# Fitting two helices against an HU domain

A hydrophobic surface with a charged border poses a double problem: a binder must cover the nonpolar side chains closely while leaving the nearby polar groups a partner or access to water. The site on this HU domain-containing protein from Carboxylicivirga was of that kind, with helices and a strand presenting aliphatic and aromatic residues beside lysine, arginine and glutamate.

Target sequence: MSIKCKVVAKTNPQNREESKFYVQPIRKGTISRGKMEEAIVRETSLSKGDVRSVLTTLSDFIADYLTEGYNIALNEIGTLSIRVSSEGVVLEADATVNNIKNVSVGFRPSVELREKVLKTKFEKE

Starting design, an 89-residue minibinder: SAEEELEERERRLREKPASYLNAAFQLFTLAAMLVDVEESADDGDEDDEEEAEELKSLLKSSADNLQRSRSDFYSEEAEVKRMEAALSS

Computed backbone of the complex, before any changes:
Amino acid sequence: MSIKCKVVAKTNPQNREESKFYVQPIRKGTISRGKMEEAIVRETSLSKGDVRSVLTTLSDFIADYLTEGYNIALNEIGTLSIRVSSEGVVLEADATVNNIKNVSVGFRPSVELREKVLKTKFEKE
Amino acid sequence: SAEEELEERERRLREKPASYLNAAFQLFTLAAMLVDVEESADDGDEDDEEEAEELKSLLKSSADNLQRSRSDFYSEEAEVKRMEAALSS
């Protein structure tokens, strides 16, 4: 199984007379939730409501545990975590939670997943 | 003691979201693979048909596993909440 690739030219934004050629993957597309849901309902005893309930429940679990400060370890897949950034202050006494400027969700792929991805084969179209 | 049992159940409960997430990820991964095979298949191609049938079998097993994992989580969550209420009264 391989990813098909194409060659694209990109002009240097700092020197418009310079162009370089890059190899770029051709995306196969997105396998949508709707298509996956249809396959699950067709092939299993799960209803459409069951599938949607699972997804809602998972979203709630992730939000609840991450906002309490937990990481969520997904074995061979990776780890979900909350990412927090803070503005720096000179005095320790001035460091408060009001200095937090960004909160986001992070994902760190496992070593196993990264190693499998590194073995990806590519074919020029 | 009741407090020790609650701590042990809370510890087990904290581990179940990851197990449930893994089971759900597996279900949707198999569904995605089946969709890809079915959309890419040539009519009458024996290898494509065999892959699709194998994925359908795995999808059924994955759904069963997910339902067991969901049942385990809700059962444990209910016990933890019951014990917490009893200890707070």

All structures and binding effects were computed with a model, and none was measured. The binder met the target through its helices 1 and 2. Each step made one or more substitutions in the parent, the best design up to that point, and was compared with it.

## The strand and the aromatic patch

Step 1 was N22V/R70L. Binder N22, on helix 1, rested against target L74, while R70, on helix 2, only grazed target D50 and S53. Predicted binding was flat, and the parent stayed. V22 hardly reached L74, L70 had no lasting partner, and binder D36 lost its salt bridge to target K28. The added hydrophobic groups apparently found little to cover.

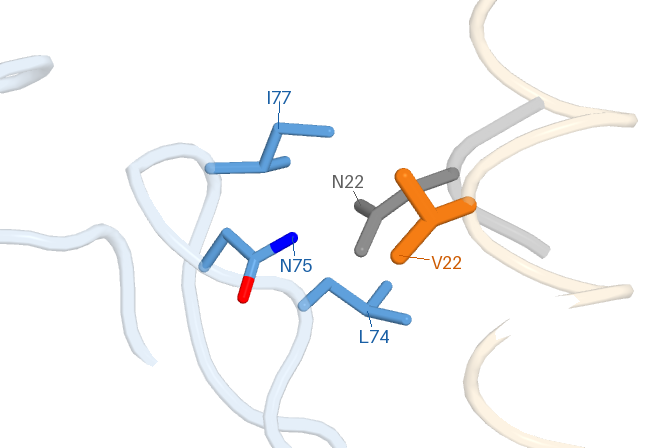
N22V near target L74, N75 and I77, with the old side chain in gray, the new one in orange and target residues in blue. In every panel, a dashed line is a polar contact in that particular model; the description keeps to bonds found in a majority of the models.

Step 2 was Y20V/Q67M. Binder Y20, on helix 1, lay across target T57, L58 and F61, and Q67, on helix 2, met target L46. The modelled interface was more stable, and this design became the parent. V20 touched only F61, M67 kept L46, and binder R70 settled against target T57. Valine may have made room for that arginine, and methionine may suit a leucine neighbor better than an amide does, but neither substitution was tested alone.

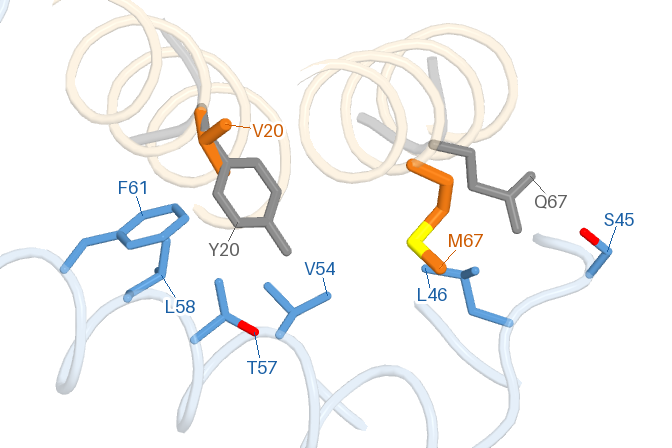
Y20V/Q67M with target S45, L46, V54, T57, L58 and F61.

Step 3 was R14W/R70N. Binder R14, on helix 1, leaned on target Y65 and Y70 and hydrogen-bonded to the latter; binder R70 bonded to target S53 and touched T57. The pair was predicted to disfavor complex formation strongly and was dropped. W14 made only a backbone hydrogen bond with target Y65, and N70 held no steady contact. The indole may have fitted poorly, or the asparagine may have been too short and polar.

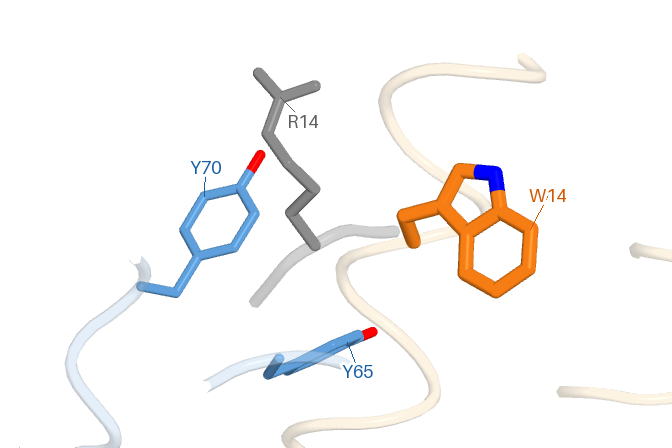
R14W beside target Y65 and Y70.

## The charged rim and the neighboring pocket

Step 4 was K56R, on helix 2, where the binder's lysine formed a salt bridge with target E43. The calculation suggested unchanged binding, so lysine stayed. Arginine kept the bridge but came close to target R42, a like charge that may have offset any benefit.

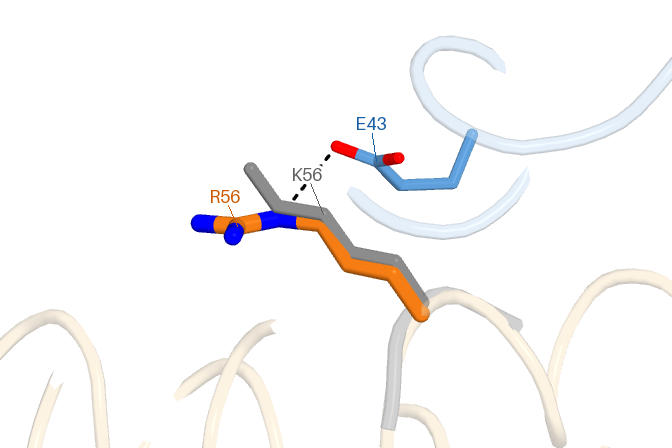
K56R beside target E43.

Step 5 was S40T, at a helix 1 serine that just brushed target K28. With threonine, affinity was expected to hold steady, and the parent was retained. The contact remained marginal, so the extra methyl group probably had nothing to bury.

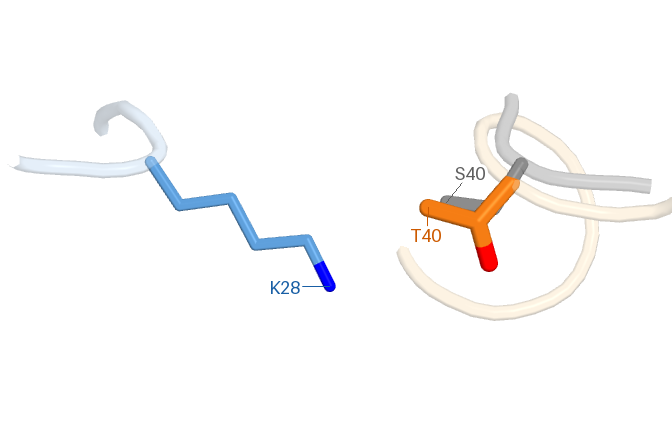
S40T near target K28.

Step 6 was N22L/F28L/V35I/R70E. Binder F28, on helix 1, filled a pocket of target M36, I40, V51 and L55, and V35 met target I31 and K35. Binder N22 touched target L74 and N75, and R70 engaged S53 and T57. The computed verdict on binding was unfavorable, and the set was discarded.

L28 reached only target M36, I35 shifted to K35, M36 and A39, L22 kept the old neighbors, and E70 barely met the target. Binder A32 also lost target M36. An underfilled pocket was a plausible cause, although the four substitutions could not be separated.

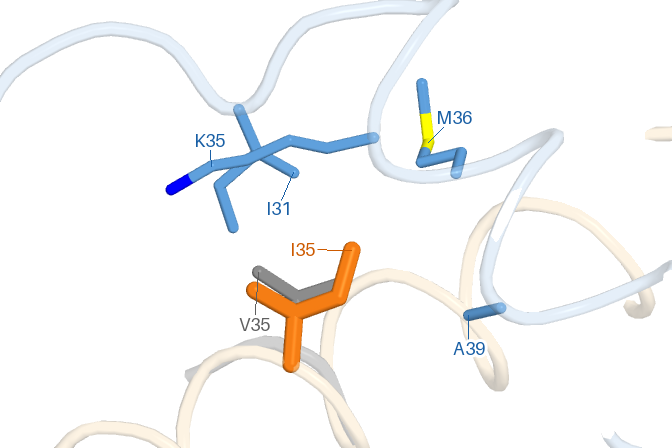
V35I among target I31, K35, M36 and A39.

## The hydrophobic center and its margins

Step 7 was L21I, on helix 1, where the binder's leucine sat among target L58, I62, I72 and L74. Predicted binding went up, and I21 entered the parent. Isoleucine gave up L74 but added target F61 and Y65. Binder R14 and A18 gained backbone hydrogen bonds with Y65, and R14 a salt bridge with target E68. Since the two isomers have nearly the same volume, the gain probably came from shape, with branching nearer the backbone suiting the aromatic wall.

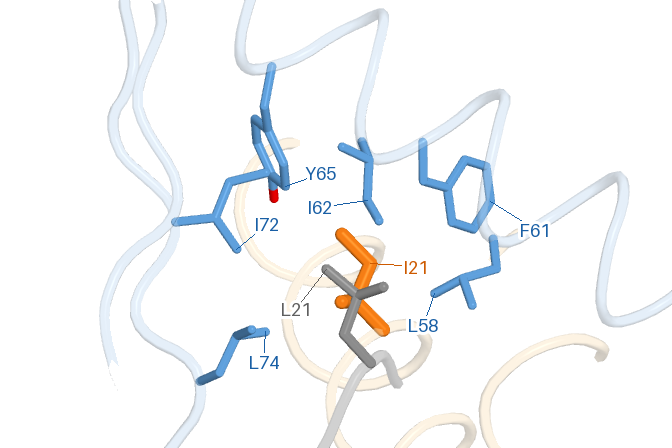
L21I among target L58, F61, I62, Y65, I72 and L74.

Step 8 was S57E/F73Y, both on helix 2. Binder S57 had no regular partner, and F73 lay against target F61. The modelled interface was about as stable as before, and neither substitution was kept. E57 remained free of the target and Y73 still met F61, though binder R14 lost its bridge to E68. Preserving the ring seemed to be enough.

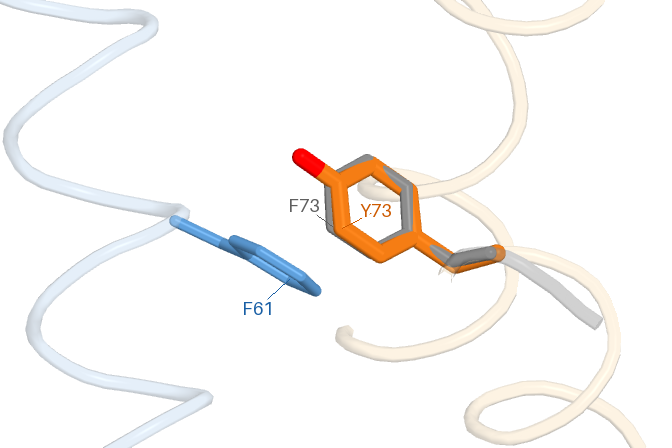
F73Y against target F61.

Step 9 was R12E/P17G/K60R/L66V. On helix 1, binder R12 made no steady contact and P17 pressed on target F61 and Y65. On helix 2, K60 paired with target E43 and L66 touched V54. The set was predicted to favor complex formation, and all four substitutions passed into the parent.

R60 kept the salt bridge, added a hydrogen bond to the backbone of target E43, and reached T44. G17 barely touched the aromatic rings, V66 kept V54, and E12 stayed out of contact. Binder R14 bonded to target Y70, while the links to E68 and the backbone bonds with Y65 were lost. Arginine's several hydrogen-bond donors may have helped at position 60, as may removing a helical proline, but no substitution could take sole credit.

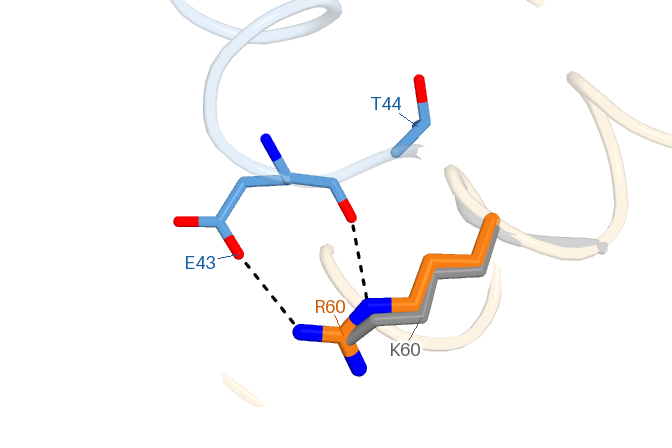
K60R beside target E43 and T44.

## Helix 2 along the target's helical face

Step 10 was F73M, replacing the binder ring that rested on target F61. The calculation suggested much poorer binding, and phenylalanine stayed. Methionine still touched F61, but binder V20 lost that residue, and R70 lost its hydrogen bonds to target T57 and the S53 backbone. With tyrosine tolerated earlier, the likely requirement was a flat, rigid ring that also held its neighbors in place.

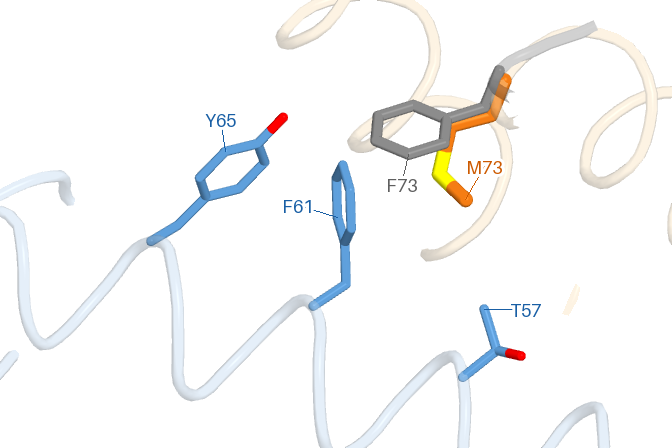
F73M with target T57, F61 and Y65.

Step 11 was R70I. In this parent, the binder's arginine hydrogen-bonded to target S53 and T57 and lay along T57. With isoleucine, affinity was expected to hold steady, so the parent was unchanged. Only the packing on T57 remained. Exposed hydrogen bonds compete with water, which may explain why losing them cost so little.

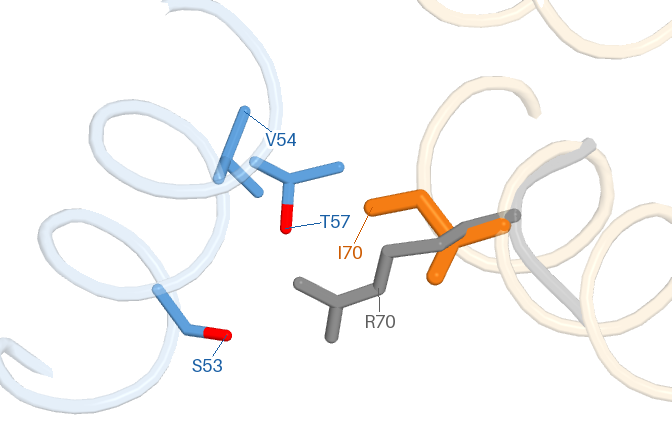
R70I near target S53, V54 and T57.

## Helix 1 and the edges of the site

Step 12 was R14Q/N22S/A24S/F25H. Binder R14 bonded to target Y70, and N22 to N75 and the backbone of A73 and N75. Binder A24 touched target L58, and F25 sat among L58, I62 and L74. The predicted effect on binding was unfavorable, and the set was dropped.

Q14 kept Y70 and S24 kept L58, but S22 lost contact, H25 turned toward target I77, and binder R70 shifted off T57. Adding polarity to a nonpolar center could explain the decline, as could losing the asparagine's bonds.

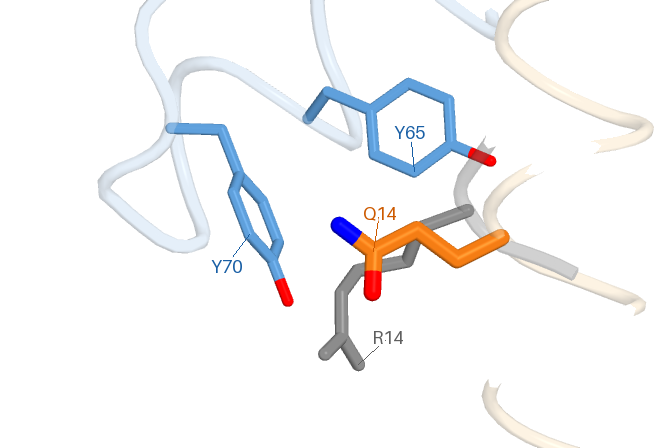
R14Q beside target Y65 and Y70.

Step 13 was G17L/L27M. Binder G17 scarcely touched target F61 and Y65, and L27 met target I40. Predicted binding fell sharply, and the parent stood. L17 packed against both rings and M27 added target L46, but binder V20 lost F61, and I21 lost F61 and Y65. Leucine may have displaced neighbors that fitted better, although methionine's share was unknown.

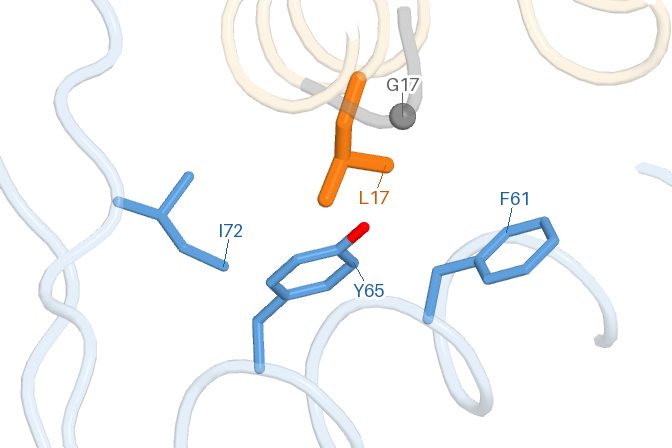
G17L with target F61, Y65 and I72.

Step 14 was R14V/V37A. Binder R14 packed on and bonded to target Y70, while V37 had no steady partner. The modelled interface was about as stable as the parent's, and the pair was not adopted. V14 rested on target Y65 and Y70, perhaps making up for the hydrogen bond, and A37 stayed clear of the target.

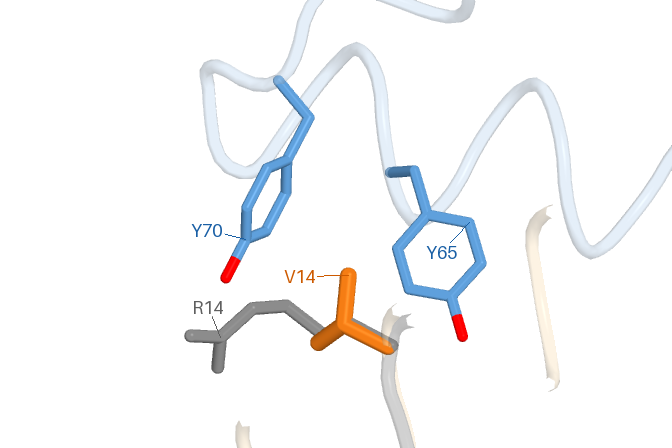
R14V beside target Y65 and Y70.

Step 15 was N22Y/L27I/R60L/M67F. Binder N22 bonded to target A73 and N75, L27 touched I40, R60 engaged E43 and T44, and M67 lay on L46. The set was predicted to disfavor complex formation strongly and was discarded. Y22 merely touched L74, I27 kept I40, L60 kept only T44, and F67 found no stable contact. Several polar links and the cover over L46 vanished together, and any of these losses might have mattered.

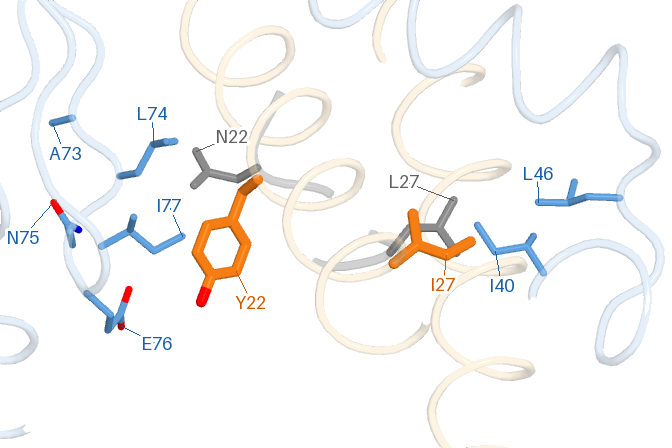
N22Y/L27I with target I40, L46 and A73 through I77.

## The polar contacts around the perimeter

Step 16 tried K56R again, now with R60 in the parent and K56 still paired with target E43. The calculation again suggested unchanged binding, and lysine remained. R56 kept the bridge and approached target R42, while binder R60 slipped off T44. Either positive side chain appeared to serve.

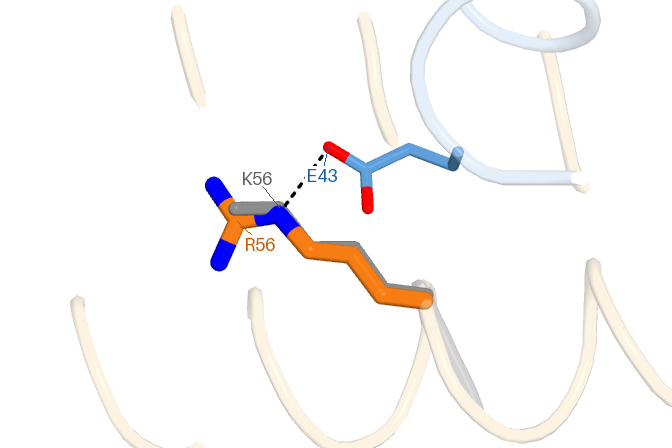
K56R next to target E43.

Step 17 tested R14V alone, removing the binder arginine that bonded to target Y70. Affinity was expected to stay level, and the parent was kept. Valine again packed on target Y65 and Y70, supporting the inference that this position did not need a charge.

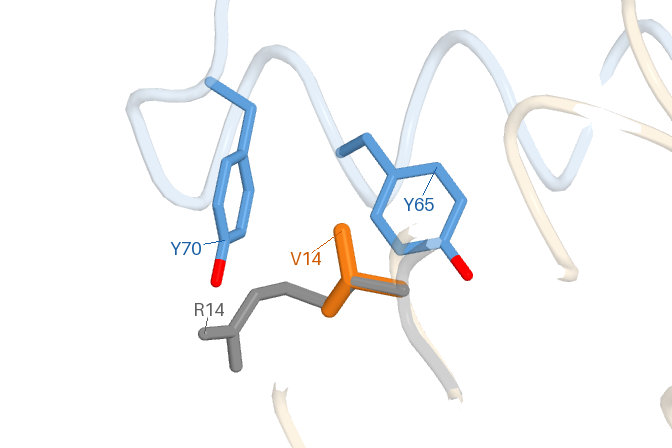
R14V with target Y65 and Y70.

Step 18 was N22Q/E38Q. Binder N22 bonded to target A73 and N75 and touched L74; E38, on helix 1, paired with target R42 near the like charge of E43. The computed effect on binding was unfavorable, and both were rejected. Q22 kept only a bond to the N75 backbone, and Q38 lost contact. The longer amide may have fitted the strand poorly, or the salt bridge may have been missed.

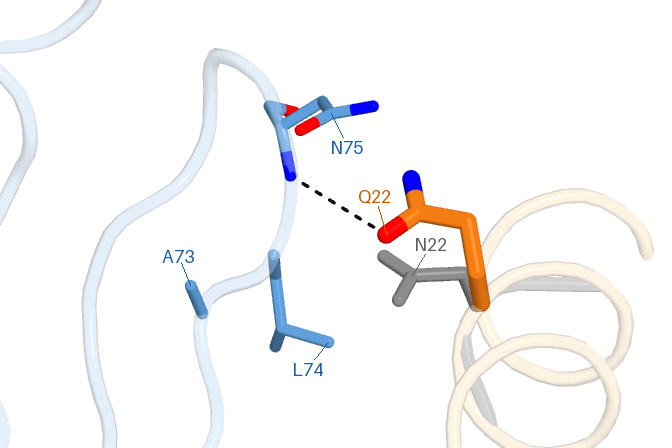
N22Q beside target A73, L74 and N75.

Step 19 was R60Q/F73L. Binder R60 engaged target E43 and T44, and F73 rested on F61. Predicted binding dropped steeply, and the parent was retained. Q60 kept T44 and traded its links to E43 for a bond to the target's S45 backbone. L73 still touched F61, but binder V20 and R70 lost the same contacts as with F73M. That resemblance pointed to the missing ring, though the lost charge may have contributed.

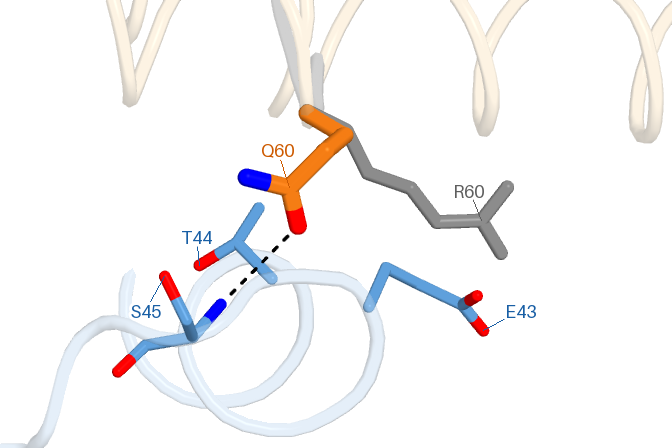
R60Q near target E43, T44 and S45.

## The whole interface

The best design came from step 9 and carried R12E/P17G/Y20V/L21I/K60R/L66V/Q67M. Its predicted binding was far better than that of the starting design, and its interface was modelled with confidence.

Final sequence: SAEEELEERERELREKGASVINAAFQLFTLAAMLVDVEESADDGDEDDEEEAEELKSLLRSSADNVMRSRSDFYSEEAEVKRMEAALSS

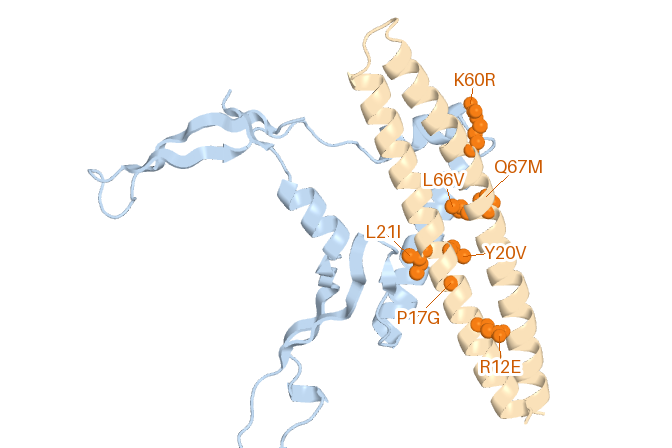
The final complex, with the target in pale blue, the binder in pale orange and side chains that differ from the start as orange spheres.

The predictions favored a closely fitted hydrophobic center. The clearest evidence supported isoleucine at binder position 21, among target L58, F61, I62, Y65 and I72, and an aromatic ring at 73 against F61. Evidence from combined substitutions favored small residues at 17 and 20, phenylalanines at 25 and 28 in their nonpolar pockets, and methionine at 67 over target L46.

Around that center, and again from combined steps, the predictions leaned toward N22 along the target's strand, E38 opposite target R42, and R60 opposite E43. Binder position 56 accepted either lysine or arginine, and positions 14 and 70 tolerated branched aliphatic residues. They argued against removing the ring at 73 and, less certainly, against crowding position 17, shrinking F28, making the center polar, or stripping charges from the rim.